Engineer: This site on a DUF4258 domain-containing protein mixes charged side chains, exposed backbone and small hydrophobic patches. How can an antibody Fv satisfy the polar groups while covering the greasy ones?

Target: MVIMSIILKITKHADDKRRLEGISINQIKTAIKRGSIIKQTDGYLAHYSYIKVAYKKIGKGVYKIKTVFVD

Starting Fv: VH: QVQLQQSGPELVRPGASVKISCKASGYTFTEYAMNWVKQRPGQGLEWIGWIWPSDGKAKYNEKFKGKATLTVDKSSSTAFMQLSSLTSEDSAVYFCATMRNTKLNYWGQGTTVTVSS VL: DIVMTQAAFSNPVTLGTSASISCRSSKSLLNSNGYSRLYWYLQRPGQSPQLLIYRNSNRASGVPDRFSGSGSGTDFALRISRVEAEDVGVYYCGQVYDEYFTFGTGTKLELK

Predicted starting complex, target first:
């Protein structure tokens, strides 16, 4: 099932990191929608399955992806 | 239910080029990198490169730059590898394999390329 | 460039006994988060490679628990307890560094 209502603005750093880790755009969306969310000083950290996504909300349904990494 | 179906064996002459295909099904083709791996008879595995179908971004093992060219056709969910200026060193089985969840966990059946005079 | 080295042959094994296959990298594979992107594959005769272990110690789906991965940094091992006939083949370690995948040289497991 594709997560369709979320728009991602992915930084070059985050895009390079996700490709390094073999992580798809849909996995990032799923982490934000279904994952455990921890508020951080400058945004949020979503954790779902084996991945973590650091992001900010920059609009309704619009997320800036700062970085991605794995457990 | 992920399947990677590769094109059939190729018998080619030195100096020619060959293009082999890998048709993907059972997942969204544009979500994950497609990898290509070479195995010469009785030898080990060599990684050739990655291609991300979503934007065509590719990375190559330095050994294969100028030898291999990776492309995709998103409309047919098919990845391609072209090998140029073939020599006997290019005689091998070539696998496509998709990287999902940080691992190469789905592999095609392999395509045998035989370069003979 | 990272070189992954394996012995070409394991010690010969008797069915039901244990085997251990070693893999050494030319550089540490430990990332800043404390894990290694180290993989193990089995290629049975005439077949495509099959993933056994990912990220050093995690078994892939459907892989029996008699397979386990261990090690860190530069030295890694795959242990096979209670070796069965279906375990015969060539074992490759693999790693991902800076978007490049490198395979080890392969170790053939043979029965006595």

Analyst: Every structure and binding effect here is a computed prediction, not a measurement. Numbering is sequential along each chain. Antibody residues are labelled heavy or light, and all others are the target's.

Engineer: Take heavy T102S with light N31D/Y100P. Only heavy Thr102 steadily touches the target, at Glu21.

Analyst: Predicted affinity is much higher, making this the incumbent. Heavy Ser102 hydrogen-bonds to Glu21, including backbone to backbone, and rests against Val70. Light Asp31 sits near the like-charged Glu21, and light Pro100 makes no lasting contact. The smaller serine may let CDR-H3 settle closer, though its contribution is not isolated.

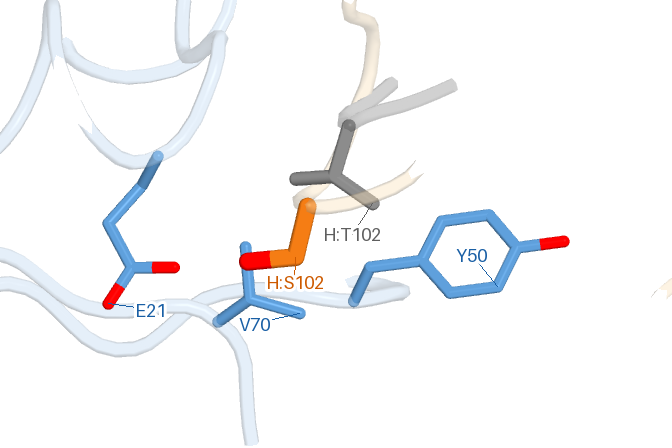
Heavy T102S, old side chain gray and new orange, with target Glu21, Tyr50 and Val70 in blue. Throughout, dashed lines are the polar contacts of just the one model drawn; some don't hold up in repeat predictions, and the text doesn't count them.

Engineer: What about heavy S102K with light F101I, replacing that serine and a CDR-L3 ring lying against Leu20?

Analyst: It ranks far lower, with no reliable bound arrangement. Lysine may be too long, but either substitution could be responsible.

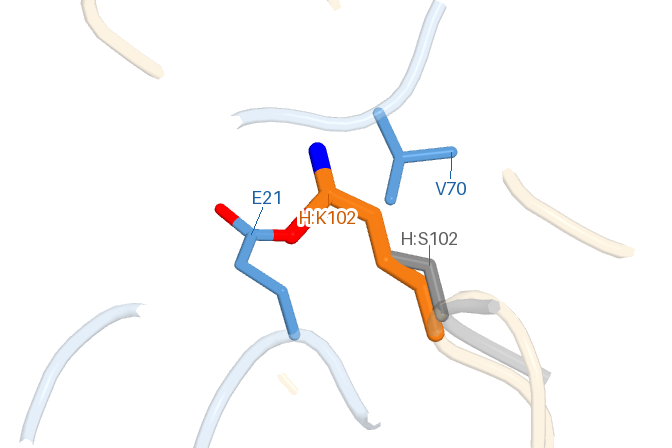
Heavy S102K with target Glu21 and Val70.

Engineer: And heavy N101M with light N33W? Heavy Asn101 hydrogen-bonds to Gln27 and the Gly22 backbone and touches Tyr50, while light Asn33 meets Phe69.

Analyst: Predicted binding is much weaker. Tryptophan still meets Phe69, and methionine adds Ile51 but forfeits the Gln27 bond. That polar loss plausibly contributes.

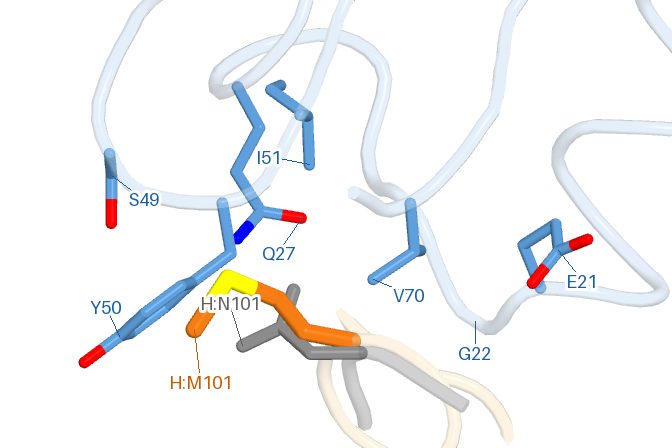
Heavy N101M with target Gly22, Gln27, Tyr50 and Ile51.

Engineer: Heavy S102T/L104F restores threonine beside Glu21 and changes a noncontacting CDR-H3 leucine.

Analyst: The pair is predicted to be very damaging. Threonine touches Tyr50 instead of bonding to Glu21. Its extra methyl may displace the loop, although phenylalanine could too.

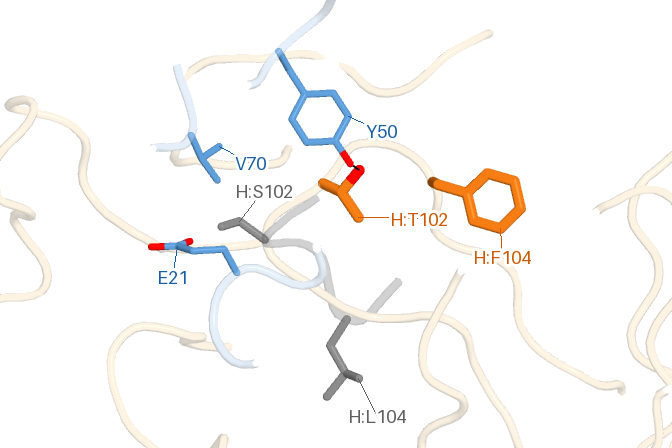
Heavy S102T/L104F with target Glu21, Tyr50 and Val70.

Engineer: Heavy W52D puts an acid in CDR-H2, where tryptophan lies against Arg19.

Analyst: Predicted affinity is far lower, and no dependable complex emerges. Apparently a complementary charge cannot replace the broad ring surface against arginine.

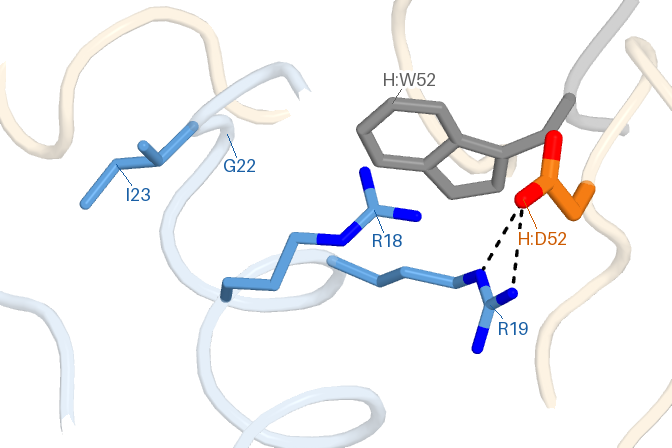
Heavy W52D with target Arg18, Arg19, Gly22 and Ile23.

Engineer: Consider heavy Y32M/A58T. The CDR-H1 tyrosine touches Gly22 and Ser24 and hydrogen-bonds to Gln27; the CDR-H2 alanine has no steady partner.

Analyst: This ranks higher and becomes the incumbent. Neither new residue holds a contact, but heavy Trp52 gains Ile23 and Ser24, and heavy Arg100 reaches Gln27. Removing the ring may let neighbors seat better, though neither substitution can claim the credit alone.

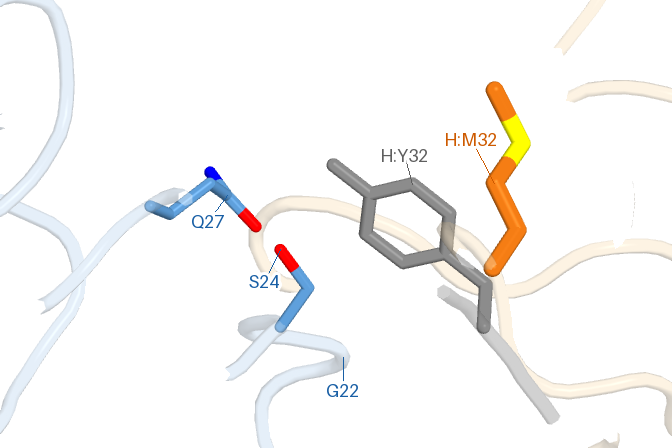
Heavy Y32M with target Gly22, Ser24 and Gln27.

Engineer: Heavy E31F replaces a CDR-H1 glutamate that hydrogen-bonds to Ser24 and Asn26.

Analyst: It is predicted to impair binding severely. Phenylalanine still touches Asn26, but its ring cannot supply those bonds, which probably explains the loss.

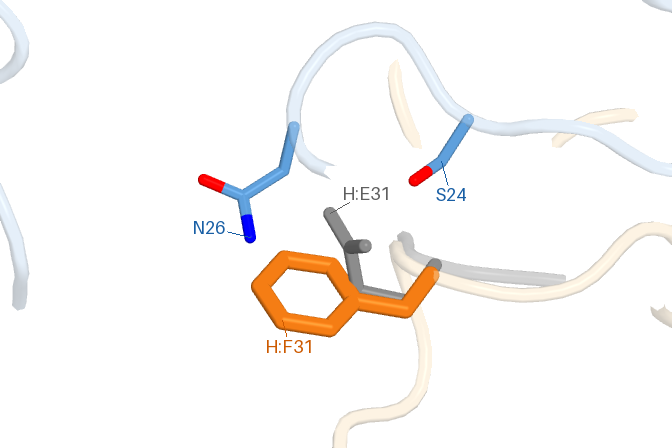
Heavy E31F with target Ser24 and Asn26.

Engineer: What of heavy S102V alone, at the serine that bonds to Glu21 and touches Val70?

Analyst: Predicted binding is weaker. Valine contacts Tyr50 and Val70, but both this position and heavy Asn101 lose their bonds to Glu21. A larger side chain seems to disturb the close fit.

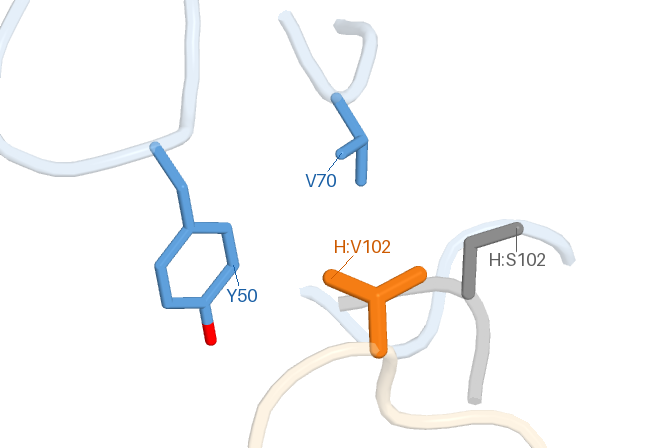
Heavy S102V with target Tyr50 and Val70, the old binder overlaid on the new pose.

Engineer: Heavy E31K/R100V with light F101Y changes the partners of Ser24 and Asn26, of Gln27, and of Leu20, respectively.

Analyst: The design ranks far lower and cannot be placed with confidence. Reversing the glutamate's charge is one suspect among the substitutions.

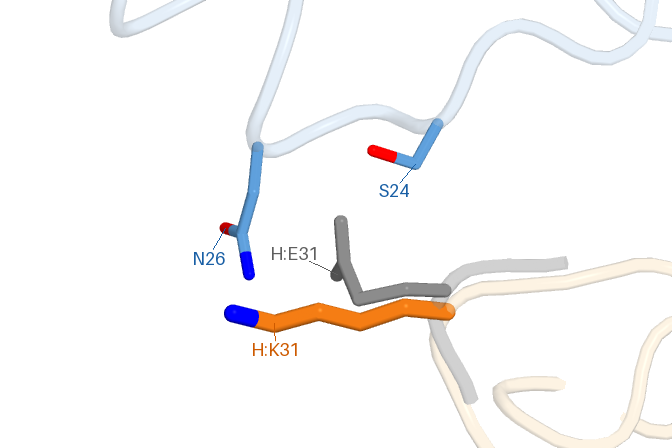
Heavy E31K with target Ser24 and Asn26.

Engineer: Light R55S shortens a CDR-L2 arginine that hydrogen-bonds to the backbone of Val70 and Asp71.

Analyst: That is predicted to improve binding, giving a new incumbent. Serine makes no steady contact, but light Asn33 now bonds to Asp71 and the Val70 backbone, and heavy Trp52 to the Arg19 backbone. These gains may outweigh the losses, which include Glu21's salt bridge to light Arg37 and its side-chain bond with heavy Ser102.

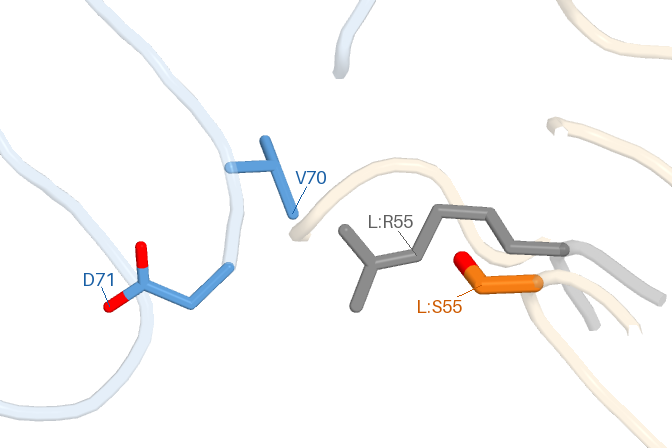
Light R55S with target Val70 and Asp71.

Engineer: Heavy M32Y with light S55R/F101Y restores the original residues at two noncontacting positions and adds a hydroxyl to the ring on Leu20.

Analyst: Predicted affinity is much lower. The restored residues regain their contacts and Leu20 stays covered, yet heavy Trp52 loses Ile23, Ser24 and its backbone bond. Its seating may matter more than the recovered contacts.

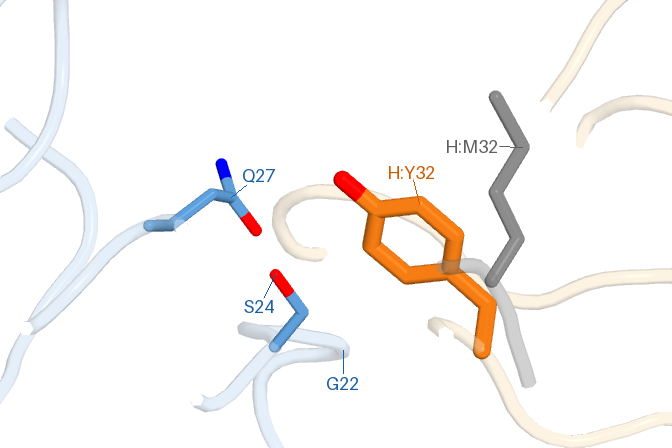
Heavy M32Y with target Gly22, Ser24 and Gln27.

Engineer: How about heavy D55W with light S32R? The CDR-H2 aspartate forms a salt bridge with Arg19, and the CDR-L1 serine grazes Phe69.

Analyst: Together they are predicted to be highly damaging, leaving the binding geometry uncertain. Losing the salt bridge is a likely cause, though not an isolated one.

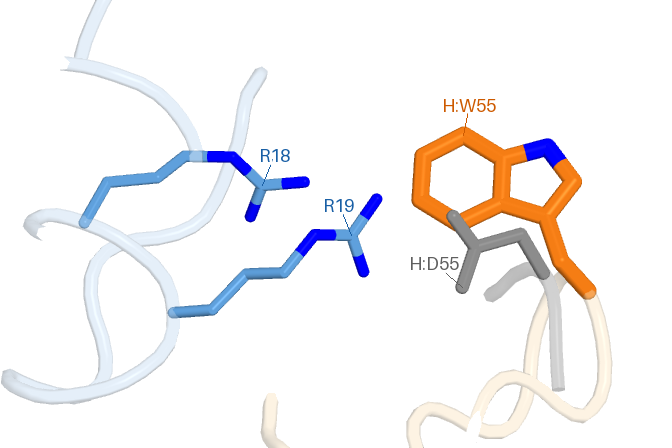
Heavy D55W with target Arg18 and Arg19, the variant overlaid on the earlier pose.

Engineer: Light V96N alters a CDR-L3 valine that just brushes Leu20.

Analyst: It ranks lower. Asparagine leaves Leu20, and light Asn33 and light Arg37 lose their hydrogen bonds around Val70, although the Glu21 salt bridge returns. Valine may help position the light chain.

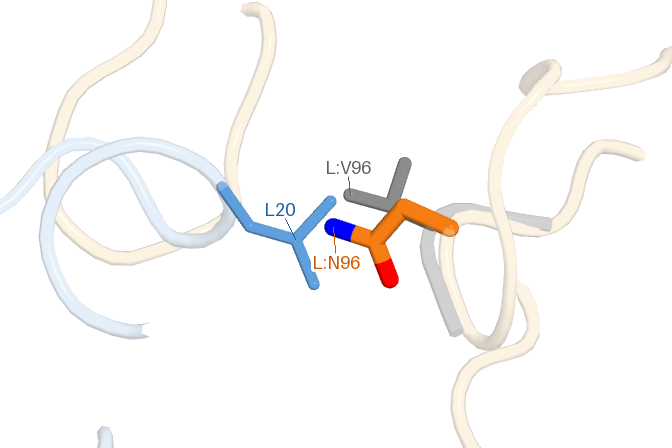
Light V96N with target Leu20.

Engineer: Light R37Q replaces the CDR-L1 arginine that lies along Val70 and bonds to its backbone.

Analyst: Predicted binding is far weaker, without a trustworthy pose. Glutamine presumably lacks the reach or charge needed here.

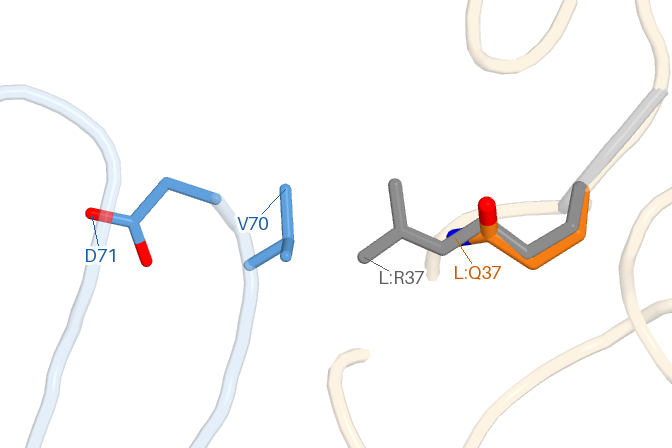
Light R37Q with target Val70 and Asp71, the variant overlaid on the earlier pose.

Engineer: And heavy S102Y with light F101Y? The serine pairs with the Glu21 backbone and touches Val70; the phenylalanine covers Leu20.

Analyst: This ranks much lower. Both tyrosines keep those contacts and add backbone bonds, heavy to Asp71 and light to Leu20. However, heavy Glu31 loses its Asn26 bond, heavy Trp52 its Arg19 bond, and heavy Arg100 its Gln27 contact. The added bulk may shift the wider interface.

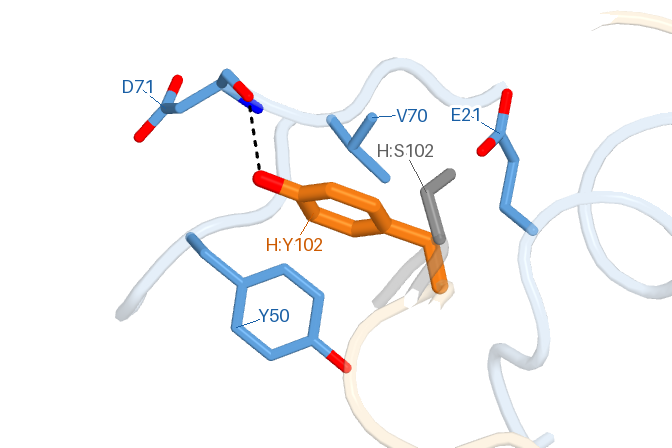
Heavy S102Y with target Glu21, Tyr50, Val70 and Asp71.

Engineer: Heavy D55Y/R100N changes the acid paired with Arg19 and the arginine resting on Gln27.

Analyst: It is predicted to impair binding greatly, and no convincing complex forms. Suspicion again falls on the missing acid, though the other substitution may contribute.

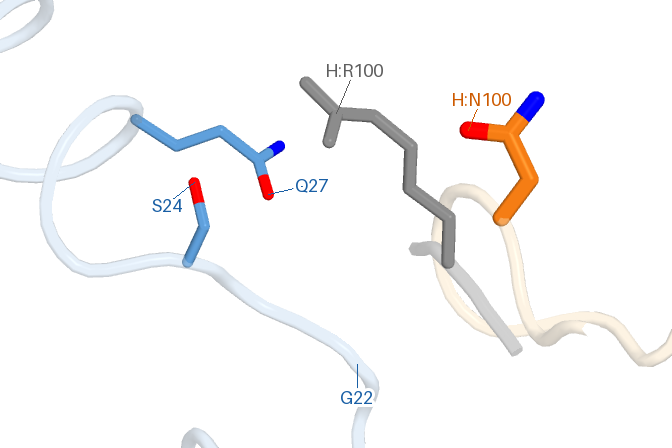
Heavy R100N with target Gly22, Ser24 and Gln27, the variant overlaid on the earlier pose.

Engineer: Heavy E31Q with light F101Q puts amides in place of the acid at Ser24 and Asn26 and the ring at Leu20.

Analyst: Predicted affinity is far lower, with the pose unresolved. Glutamine may be both a weaker hydrogen-bond acceptor and a poorer cover for leucine, but the effects cannot be separated.

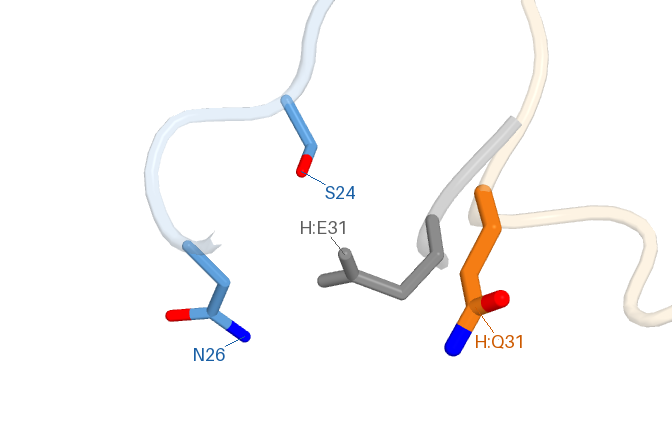
Heavy E31Q with target Ser24 and Asn26.

Engineer: Which design is best overall?

Analyst: The incumbent carrying heavy Y32M/A58T/T102S and light N31D/R55S/Y100P. It ranks far higher than the start, and its predicted interface is confident.

Sequence: VH: QVQLQQSGPELVRPGASVKISCKASGYTFTEMAMNWVKQRPGQGLEWIGWIWPSDGKTKYNEKFKGKATLTVDKSSSTAFMQLSSLTSEDSAVYFCATMRNSKLNYWGQGTTVTVSS VL: DIVMTQAAFSNPVTLGTSASISCRSSKSLLDSNGYSRLYWYLQRPGQSPQLLIYSNSNRASGVPDRFSGSGSGTDFALRISRVEAEDVGVYYCGQVYDEPFTFGTGTKLELK

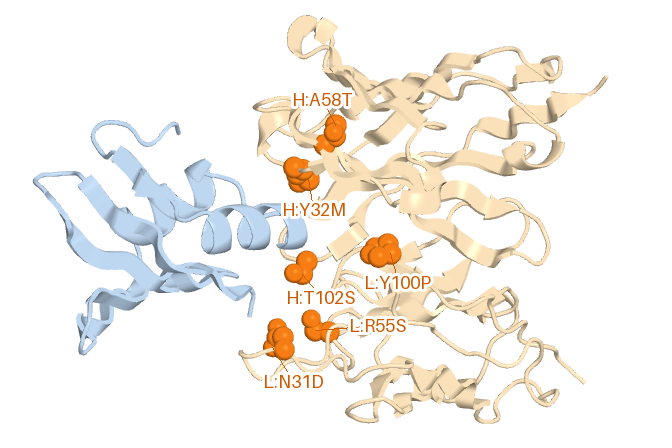
The final complex, target pale blue and binder pale orange, with side chains that differ from the start as orange spheres.

Engineer: So what does this target want from a binder?

Analyst: The predictions favor a broad aromatic, heavy Trp52, across Arg19 and Gly22 to Ser24, and an acidic acceptor, heavy Glu31, at Ser24 and Asn26. They favor small heavy Ser102 against the Glu21 backbone, long, basic light Arg37 along Val70, nonpolar light Val96 near Leu20, and serine over arginine at light position 55. Support for acidic heavy Asp55 at Arg19, polar heavy Asn101 at Gln27 and hydrophobic light Phe101 at Leu20 comes only from combined substitutions.

They argue against enlarging heavy Ser102, trading polar partners for hydrophobic bulk, or adding local contacts at the expense of the rest of the interface.